The surface this binder covers on its target, a plasmid stabilization protein from Hyphomicrobiales, runs from a helix across a loop bearing a phenylalanine to a strand and an arginine-rich turn. It offers both hydrophobic side chains and plenty of positive charge.

The target sequence is: MVHRIAFHARAEAEIDELYELLRDKAGPAIAGTYVGGIYDLIDGLRMFPERGSLRQGKVPDLRIIGYRRRVSIAFVVQKDVVHILGVFYGGRDAQSLLEDRV

The starting design is a helical minibinder of 91 residues: MKKIEDMTAQEFFAFLDKEEEEFFKKNEELSEKEYEKELLKKLVPYMKEFIFNNKKLTKEVKQEFVKILKDYKNKSSQELKNEVFKLLKKQ

A model of the two together, with the target as the first chain:
Amino acid sequence: MVHRIAFHARAEAEIDELYELLRDKAGPAIAGTYVGGIYDLIDGLRMFPERGSLRQGKVPDLRIIGYRRRVSIAFVVQKDVVHILGVFYGGRDAQSLLEDRV
Amino acid sequence: MKKIEDMTAQEFFAFLDKEEEEFFKKNEELSEKEYEKELLKKLVPYMKEFIFNNKKLTKEVKQEFVKILKDYKNKSSQELKNEVFKLLKKQ
Repeated sequence: MVHRIAFHARAEAEIDELYELLRDKAGPAIAGTYVGGIYDLIDGLRMFPERGSLRQGKVPDLRIIGYRRRVSIAFVVQKDVVHILGVFYGGRDAQSLLEDRV
Repeated sequence: MKKIEDMTAQEFFAFLDKEEEEFFKKNEELSEKEYEKELLKKLVPYMKEFIFNNKKLTKEVKQEFVKILKDYKNKSSQELKNEVFKLLKKQ
């Protein structure tokens, strides 16, 4: 079954902020490749949504999948939709931020 | 636990995700270059076991995987996984 991807507005903003950070530090080509890889990983969840690790906490069925050591992508799978709840750079603990996004 | 060769692609990628998480926890101190080198040493055998021993995968898929492997040491773990994902998506 193929799933739809739905982004929480904060997750979109977090990806945009990461792009700007990387562009300012390493230029648009490196930033584009890095962020492009994040979108490629997220797009793959349409076919294979039950990835990453389930995390216990206040957000039911929360999954976390990593990208290149520095990025964590938080999502839940509900019916035929993968909801991208957050994209966190630098190892931030994001669980308290996610409670308001479900 | 199911044998790797008997997994679906969904199960296999979930298995790799779990192995990477454990690897990350144990190897935080490695440089980026060392981390990728050691991670590939761990992941490539799993990919070989899944692809070469899986009876549902075509000979063409297995042959394309051989091509992917010829230069895997020059790839990041993410690049390798993405190439394998694309290969398995099309079967």

All structures and outcomes here are computed rather than measured, so real binding may differ. Each step makes one or more substitutions in the template, meaning the best design so far, and is compared with it.

Could E21T/S31W boost the binder's affinity for the target? No, predicted binding falls sharply. In the template, E21 on helix 1 hydrogen-bonds to target S53 and forms a salt bridge with target R55, while loop residue S31 only grazes target R69. Threonine is shorter and uncharged, and tryptophan adds considerable bulk to the loop. The variant cannot be placed reliably on the target, so either could be responsible.

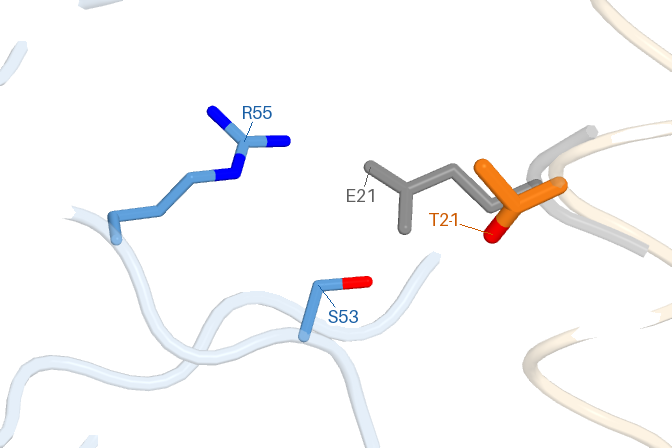
E21T beside target S53 and R55, with the old side chain gray, the new one orange and target residues blue. Dashes in these pictures mark polar contacts in a single prediction; the text goes by what most predictions agree on, which may be fewer bonds.

Where does the S76V variant land relative to the template? Far below it in predicted binding. Neither serine nor valine at this loop position keeps a steady contact with the target, yet the binder shifts. Its E36 gains a salt bridge with target R68, while Q10 stops packing against target F48 and D17 against target G52 and I65. Local contacts do not explain the move.

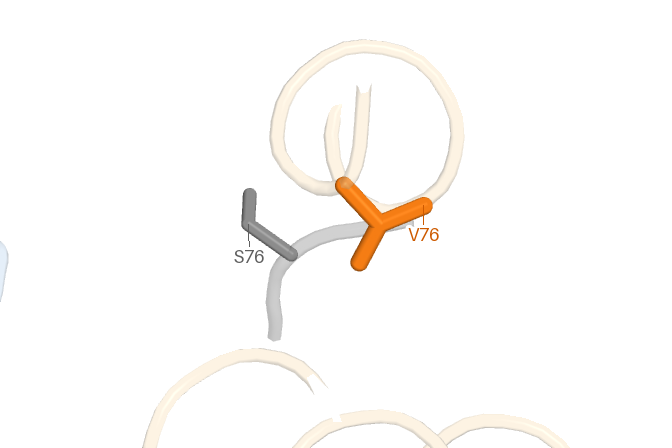
S76V, with no target residue near enough to draw.

What happens to binding if we go with Y35S? It is predicted to stay roughly unchanged, and the template is kept. The tyrosine on helix 2 rests against target R69, which the small serine hardly reaches. Binder E32 also loses its salt bridge to that arginine, but N27 gains a backbone hydrogen bond to it and F24 settles against target R68, which may compensate.

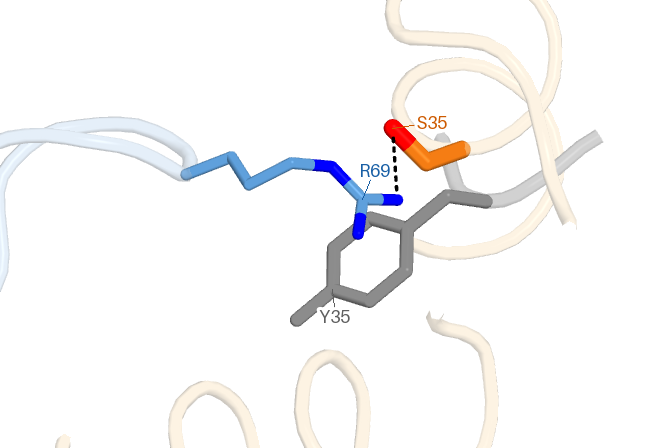
Y35S beside target R69.

Does the E32K/F85M variant bind more tightly or more loosely than the template? Much more loosely, according to the prediction. Reversing the charge at position 32 on helix 2 removes the salt bridge with target R69. On helix 4, methionine keeps the phenylalanine's contact with target F48 but not with G44. Lysine seems poorly suited to an arginine-rich patch, though this step cannot separate the two effects.

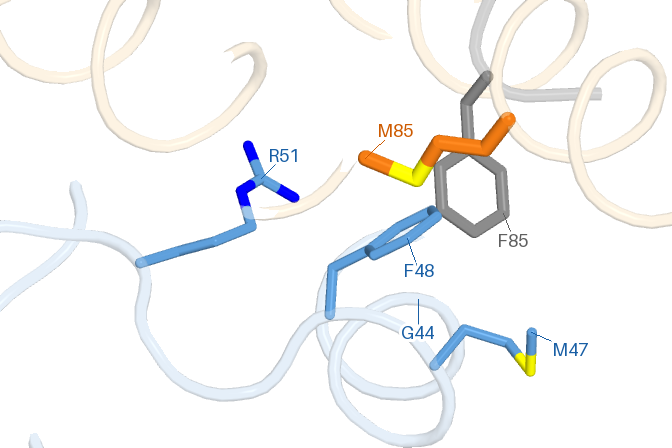
F85M with target G44, M47, F48 and R51.

Would Q10I/F13L make this binder worse or better at binding? Far worse in the prediction, with no dependable placement on the target. On the template's helix 1, Q10 lies against target F48 and E50 and hydrogen-bonds to the E50 backbone, while F13 covers target F48 and R51. An isoleucine side chain cannot make that hydrogen bond, and leucine is smaller than phenylalanine, but neither change is tested alone here.

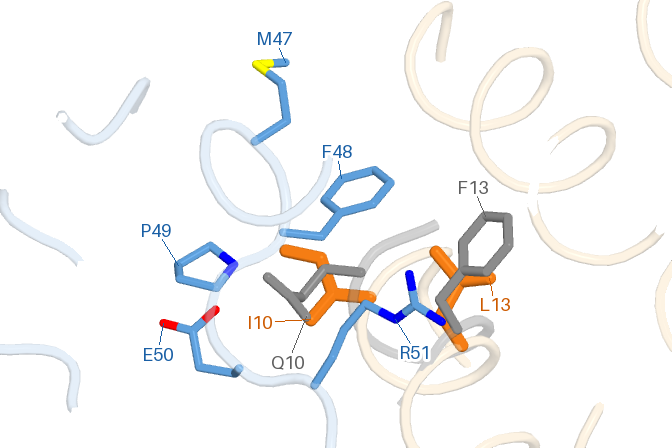
Q10I/F13L with the target stretch from M47 to R51.

Could E5K/K89A strengthen binding? Yes, it is predicted to, and this variant becomes the template. Loop position 5 has no lasting target contact with either side chain, and position 89 on helix 4 only brushes target M47 before and after. The contacts do not explain the gain, and neither substitution can be credited alone.

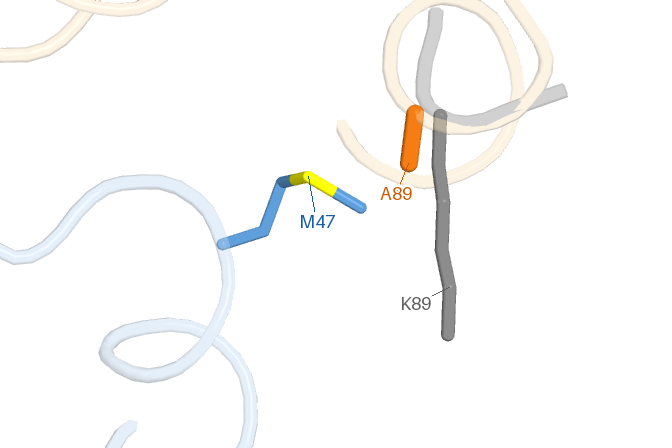
K89A beside target M47.

Where does A14S land against this new template? On par in predicted binding, so it is not carried forward. The alanine on helix 1 scarcely meets target E50, whereas serine hydrogen-bonds to its backbone. The new bond may do little more than replace bonds that both groups would otherwise make with water.

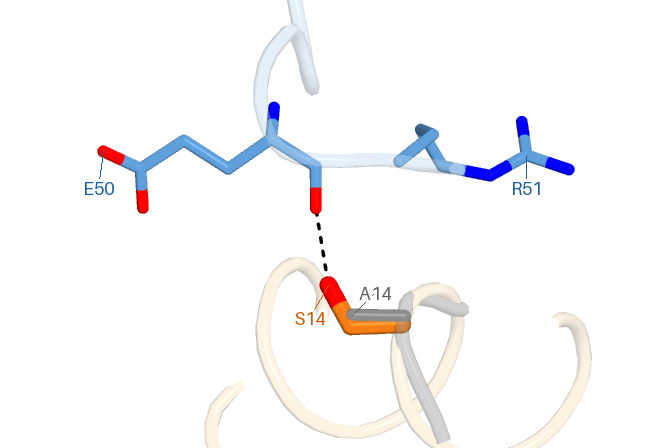
A14S with target E50 and R51.

What happens to binding with K18N/S31W? It is expected to get much weaker, and no reliable complex emerges. In the template, K18 on helix 1 has no steady partner on the target, and S31 sits at the fringe of target R69. Both variants containing S31W lose their placement, which suggests that this loop tolerates a bulky ring poorly, although each carries a second substitution.

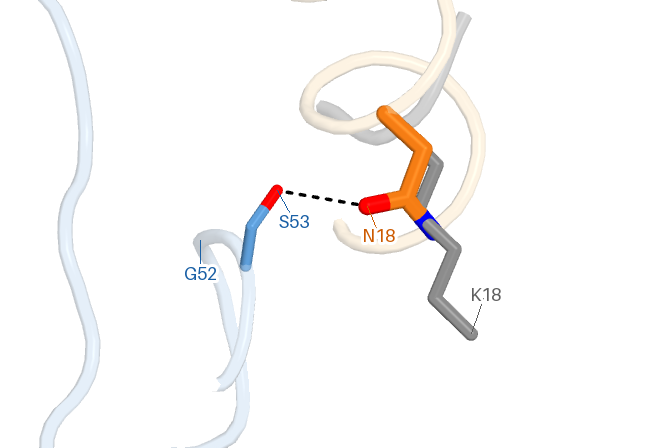
K18N with target G52 and S53.

Does S76V/F85V hold the target more tightly or more loosely than the template does? More tightly, as modelled, and both substitutions are carried forward. Position 76 still makes no steady contact, and the smaller V85 gives up the phenylalanine's packing against target G44 and F48. The binder shifts, gaining a salt bridge from E32 to target R70, a backbone hydrogen bond from N27 to target R69, and contact between E60 and target M47.

S76V alone does badly in the starting design, so its effect may depend on its surroundings. Trimming position 85 perhaps allows a better seating, though the template now also carries E5K/K89A.

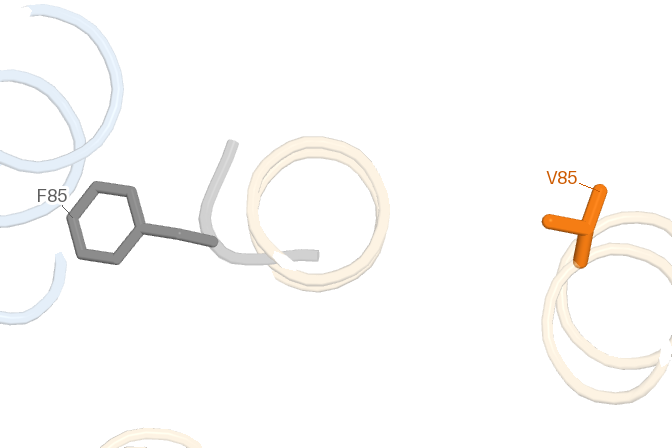
F85V, with the old binder laid onto the new pose and no target residue near enough to draw.

Would F13L on its own make binding worse or better? Better, by the prediction, and it joins the template. Leucine lies against target F48 and R51 just as phenylalanine does, but the binder moves again. V76 now meets target R68, and Q78 meets target Y67 and R68, while binder E60, V61 and E64 leave the target's M47 and F48 patch. The smaller hydrophobic side chain may let helix 1 seat differently. This also points to Q10I as the likelier problem in Q10I/F13L, though that step uses an earlier template.

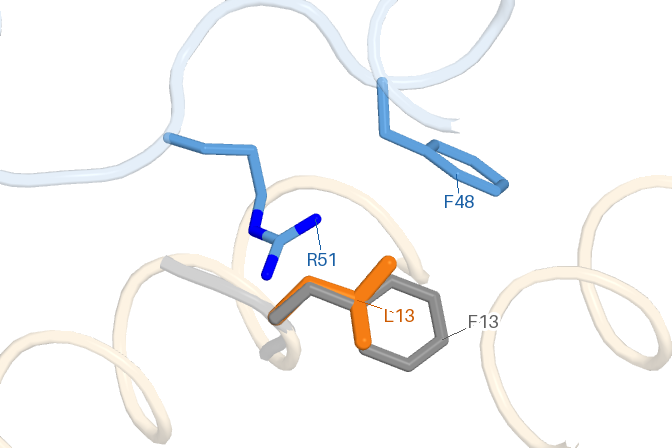
F13L with target F48 and R51.

Could Y35D boost affinity? No, it is predicted to reduce it greatly. Aspartate trades the tyrosine's packing against target R69 for a salt bridge, which looks attractive in isolation. However, that arginine loses its hydrogen bonds to the backbone of binder E28 and L30, along with its salt bridge to E32, which pairs with target R68. Since serine is tolerated here in the starting design, the likely trouble is the added charge disturbing the network around the arginine.

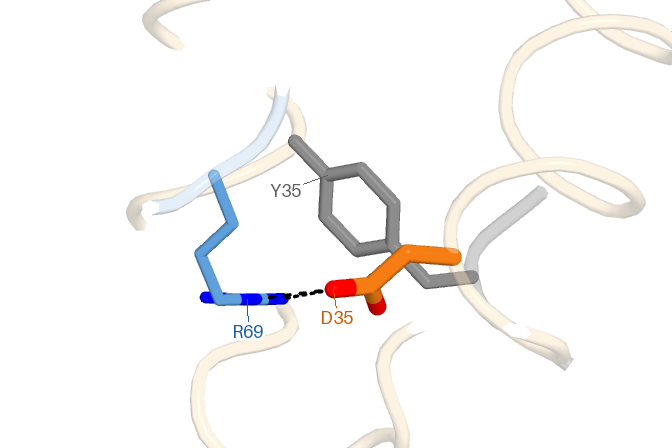
Y35D beside target R69.

Where does L13F/A89K land relative to the template? Far below it in computed binding. Both substitutions restore starting residues. F13 still touches target F48 and R51, but K89 loses the contact that alanine by now makes with target M47. The binder shifts, parting its D17 from target I65 and its V76 from target R68. This agrees with the earlier gain from leucine, although the lysine may share the blame.

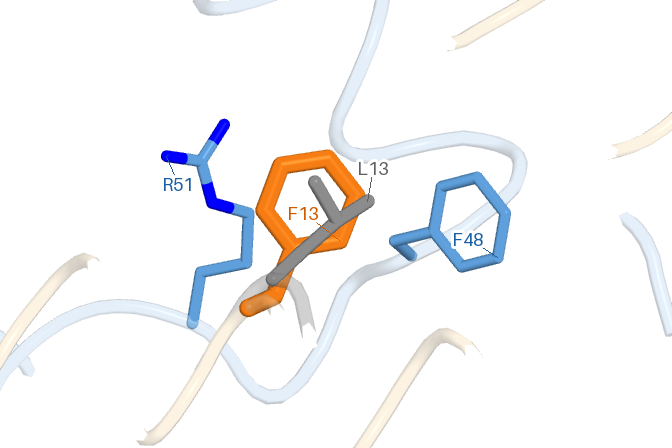
L13F with target F48 and R51.

What happens if we go with D17Y/V85F? Predicted binding gets much weaker, and the binder finds no trustworthy position. D17 on helix 1 normally nestles against target R51, G52 and I65, forming a salt bridge with R51 and a hydrogen bond to the G52 backbone. Tyrosine removes the charge and probably crowds this site. V85, which now touches target F48, grows at the same time, so the damage may come from both.

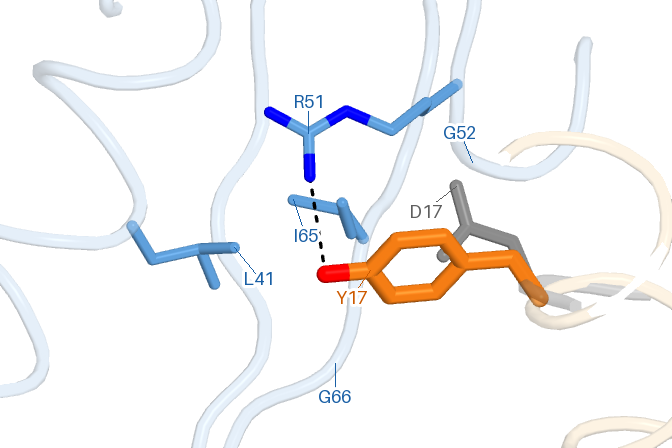
D17Y with target L41, R51, G52, I65 and G66.

Is the V76K/K81Y variant a tighter or a looser binder than the template? Looser, the prediction says. Valine's packing against target R68 gives way to a lysine that puts like charges close together. On helix 4, tyrosine removes a similar pairing between binder K81 and target R51 but makes little contact itself. Repulsion at position 76 is a plausible cause, though losing K81 may also matter.

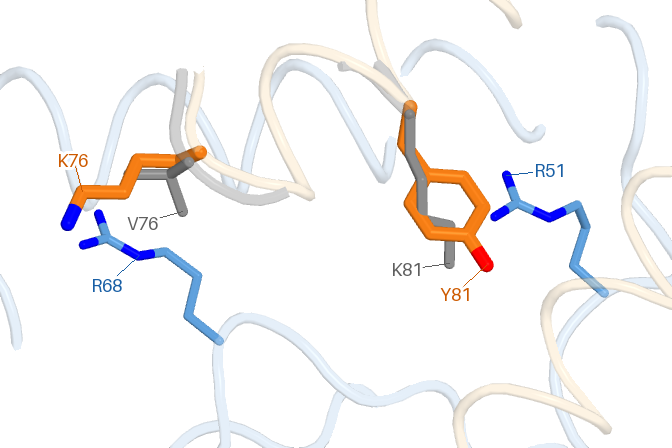
V76K/K81Y with target R51 and R68.

Would E32R/Y35Q leave the binder worse or better at binding? Worse, as computed. E32 forms salt bridges with target R69 and R70, whereas arginine brings a positive charge up against R70. Glutamine at position 35 still leans on target R69, but the backbone hydrogen bonds from binder N27, E28 and L30 to that residue disappear. As with E32K, charge reversal is the natural suspect, though it is again paired with another change.

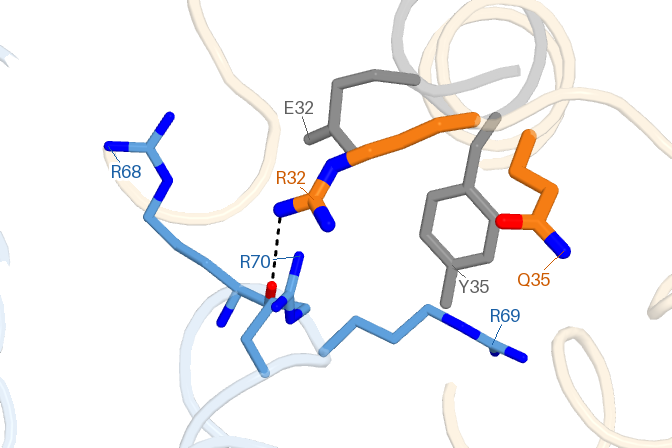
E32R/Y35Q with target R68, R69 and R70.

Could Q10Y improve the binder's hold on the target? No, modelled binding drops steeply, leaving no credible complex. Glutamine both packs against target F48 and E50 and hydrogen-bonds to the E50 backbone. A large, rigid ring probably cannot reproduce that geometry. As a lone substitution, it is the clearest evidence that position 10 matters.

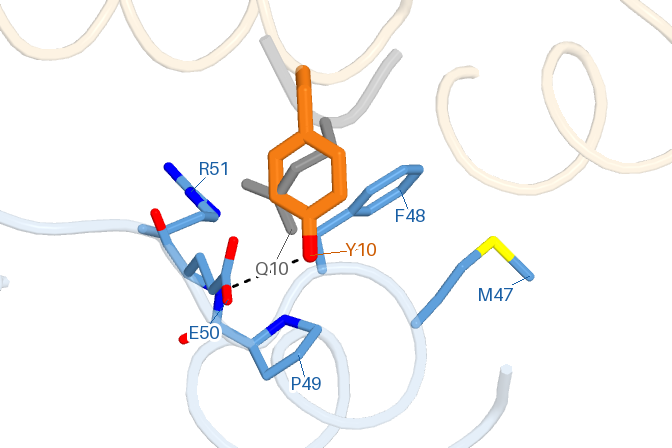
Q10Y with the target stretch from M47 to R51.

Where does Q10K/L13E stand relative to the template? Far below it in predicted binding, and its placement is uncertain. Lysine replaces the amide that bonds to the backbone of target E50, and glutamate puts a charge where leucine covers target F48 and R51. Opposite charges are nearby for both, but they apparently cannot make up for the original fit.

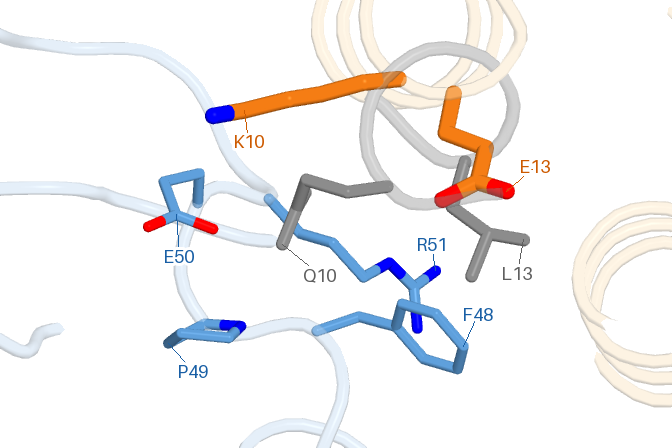
Q10K/L13E with target F48, P49, E50 and R51.

What does K86R do to binding? Very little in the prediction, so the template keeps its lysine. K86 on helix 4 rests against target D40 and forms a salt bridge with it. Arginine preserves the bridge without the packing, suggesting that either positive side chain serves.

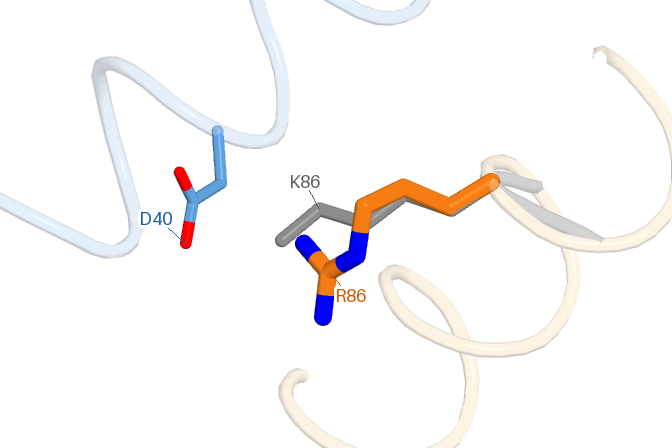
K86R beside target D40.

Does K81F make the binder hold on more tightly or more loosely? More loosely, as predicted. Lysine sits near the like charge of target R51, so replacing it might seem helpful, but phenylalanine finds no steady contact. The binder shifts its E60 and V61 onto target F48, while A9, V76 and Q78 lose contact with target F48, R68 and Y67, respectively. The lysine may help maintain the template's seating, though its own contacts do not show how.

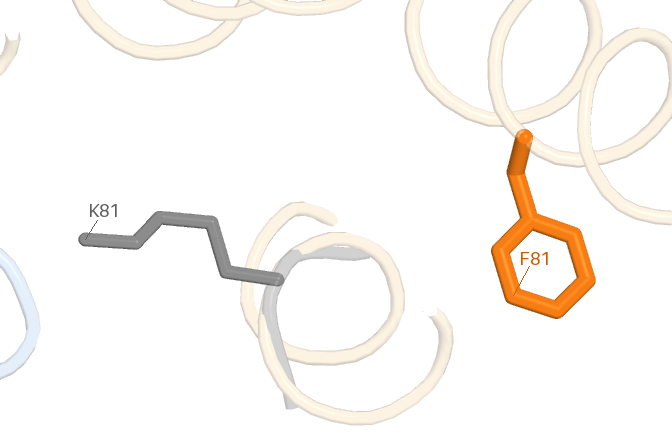
K81F, with the old binder laid onto the new pose and no target residue near enough to draw.

The best design overall carries E5K/F13L/S76V/F85V/K89A. It is predicted to bind far better than the starting design, and its interface is modelled with confidence.

Its sequence is: MKKIKDMTAQEFLAFLDKEEEEFFKKNEELSEKEYEKELLKKLVPYMKEFIFNNKKLTKEVKQEFVKILKDYKNKVSQELKNEVVKLLAKQ

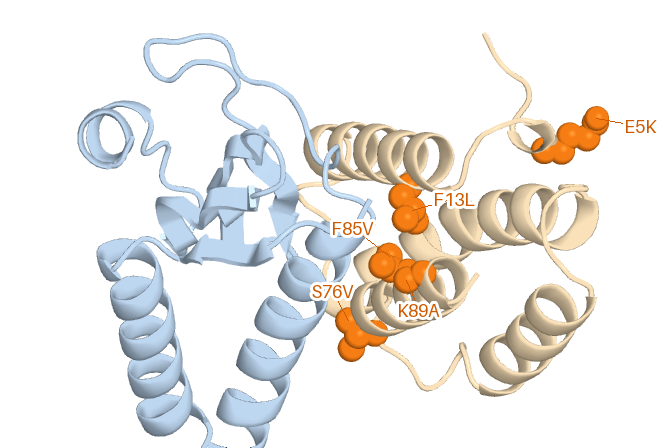
The final complex, with the target pale blue, the binder pale orange and the side chains that differ from the start as orange spheres.

Against this target, the predictions favor a first helix fitted closely to the loop around target F48 and R51. That means glutamine at binder position 10 to reach the backbone of target E50, leucine rather than phenylalanine at 13, and probably aspartate at 17 and glutamate at 21 to pair with target R51 and R55. At the arginine-rich turn, they favor an acidic residue at binder position 32 and a loop whose backbone at 27, 28 and 30 can hydrogen-bond to target R69.

Around helix 4, the favored design has small hydrophobic residues, with V76, V85 and A89 meeting target R68, F48 and M47, although these are shown to help only in combination. It also keeps lysine at 81 and a positive side chain at 86 opposite target D40. The predictions argue against tyrosine at binder position 10, aspartate at 35 and aromatic rings at 81. With less certainty, because the evidence comes from paired substitutions, they also disfavor bulky residues at 17 and 31, a negative charge at 13, and positive charges at 32 and 76.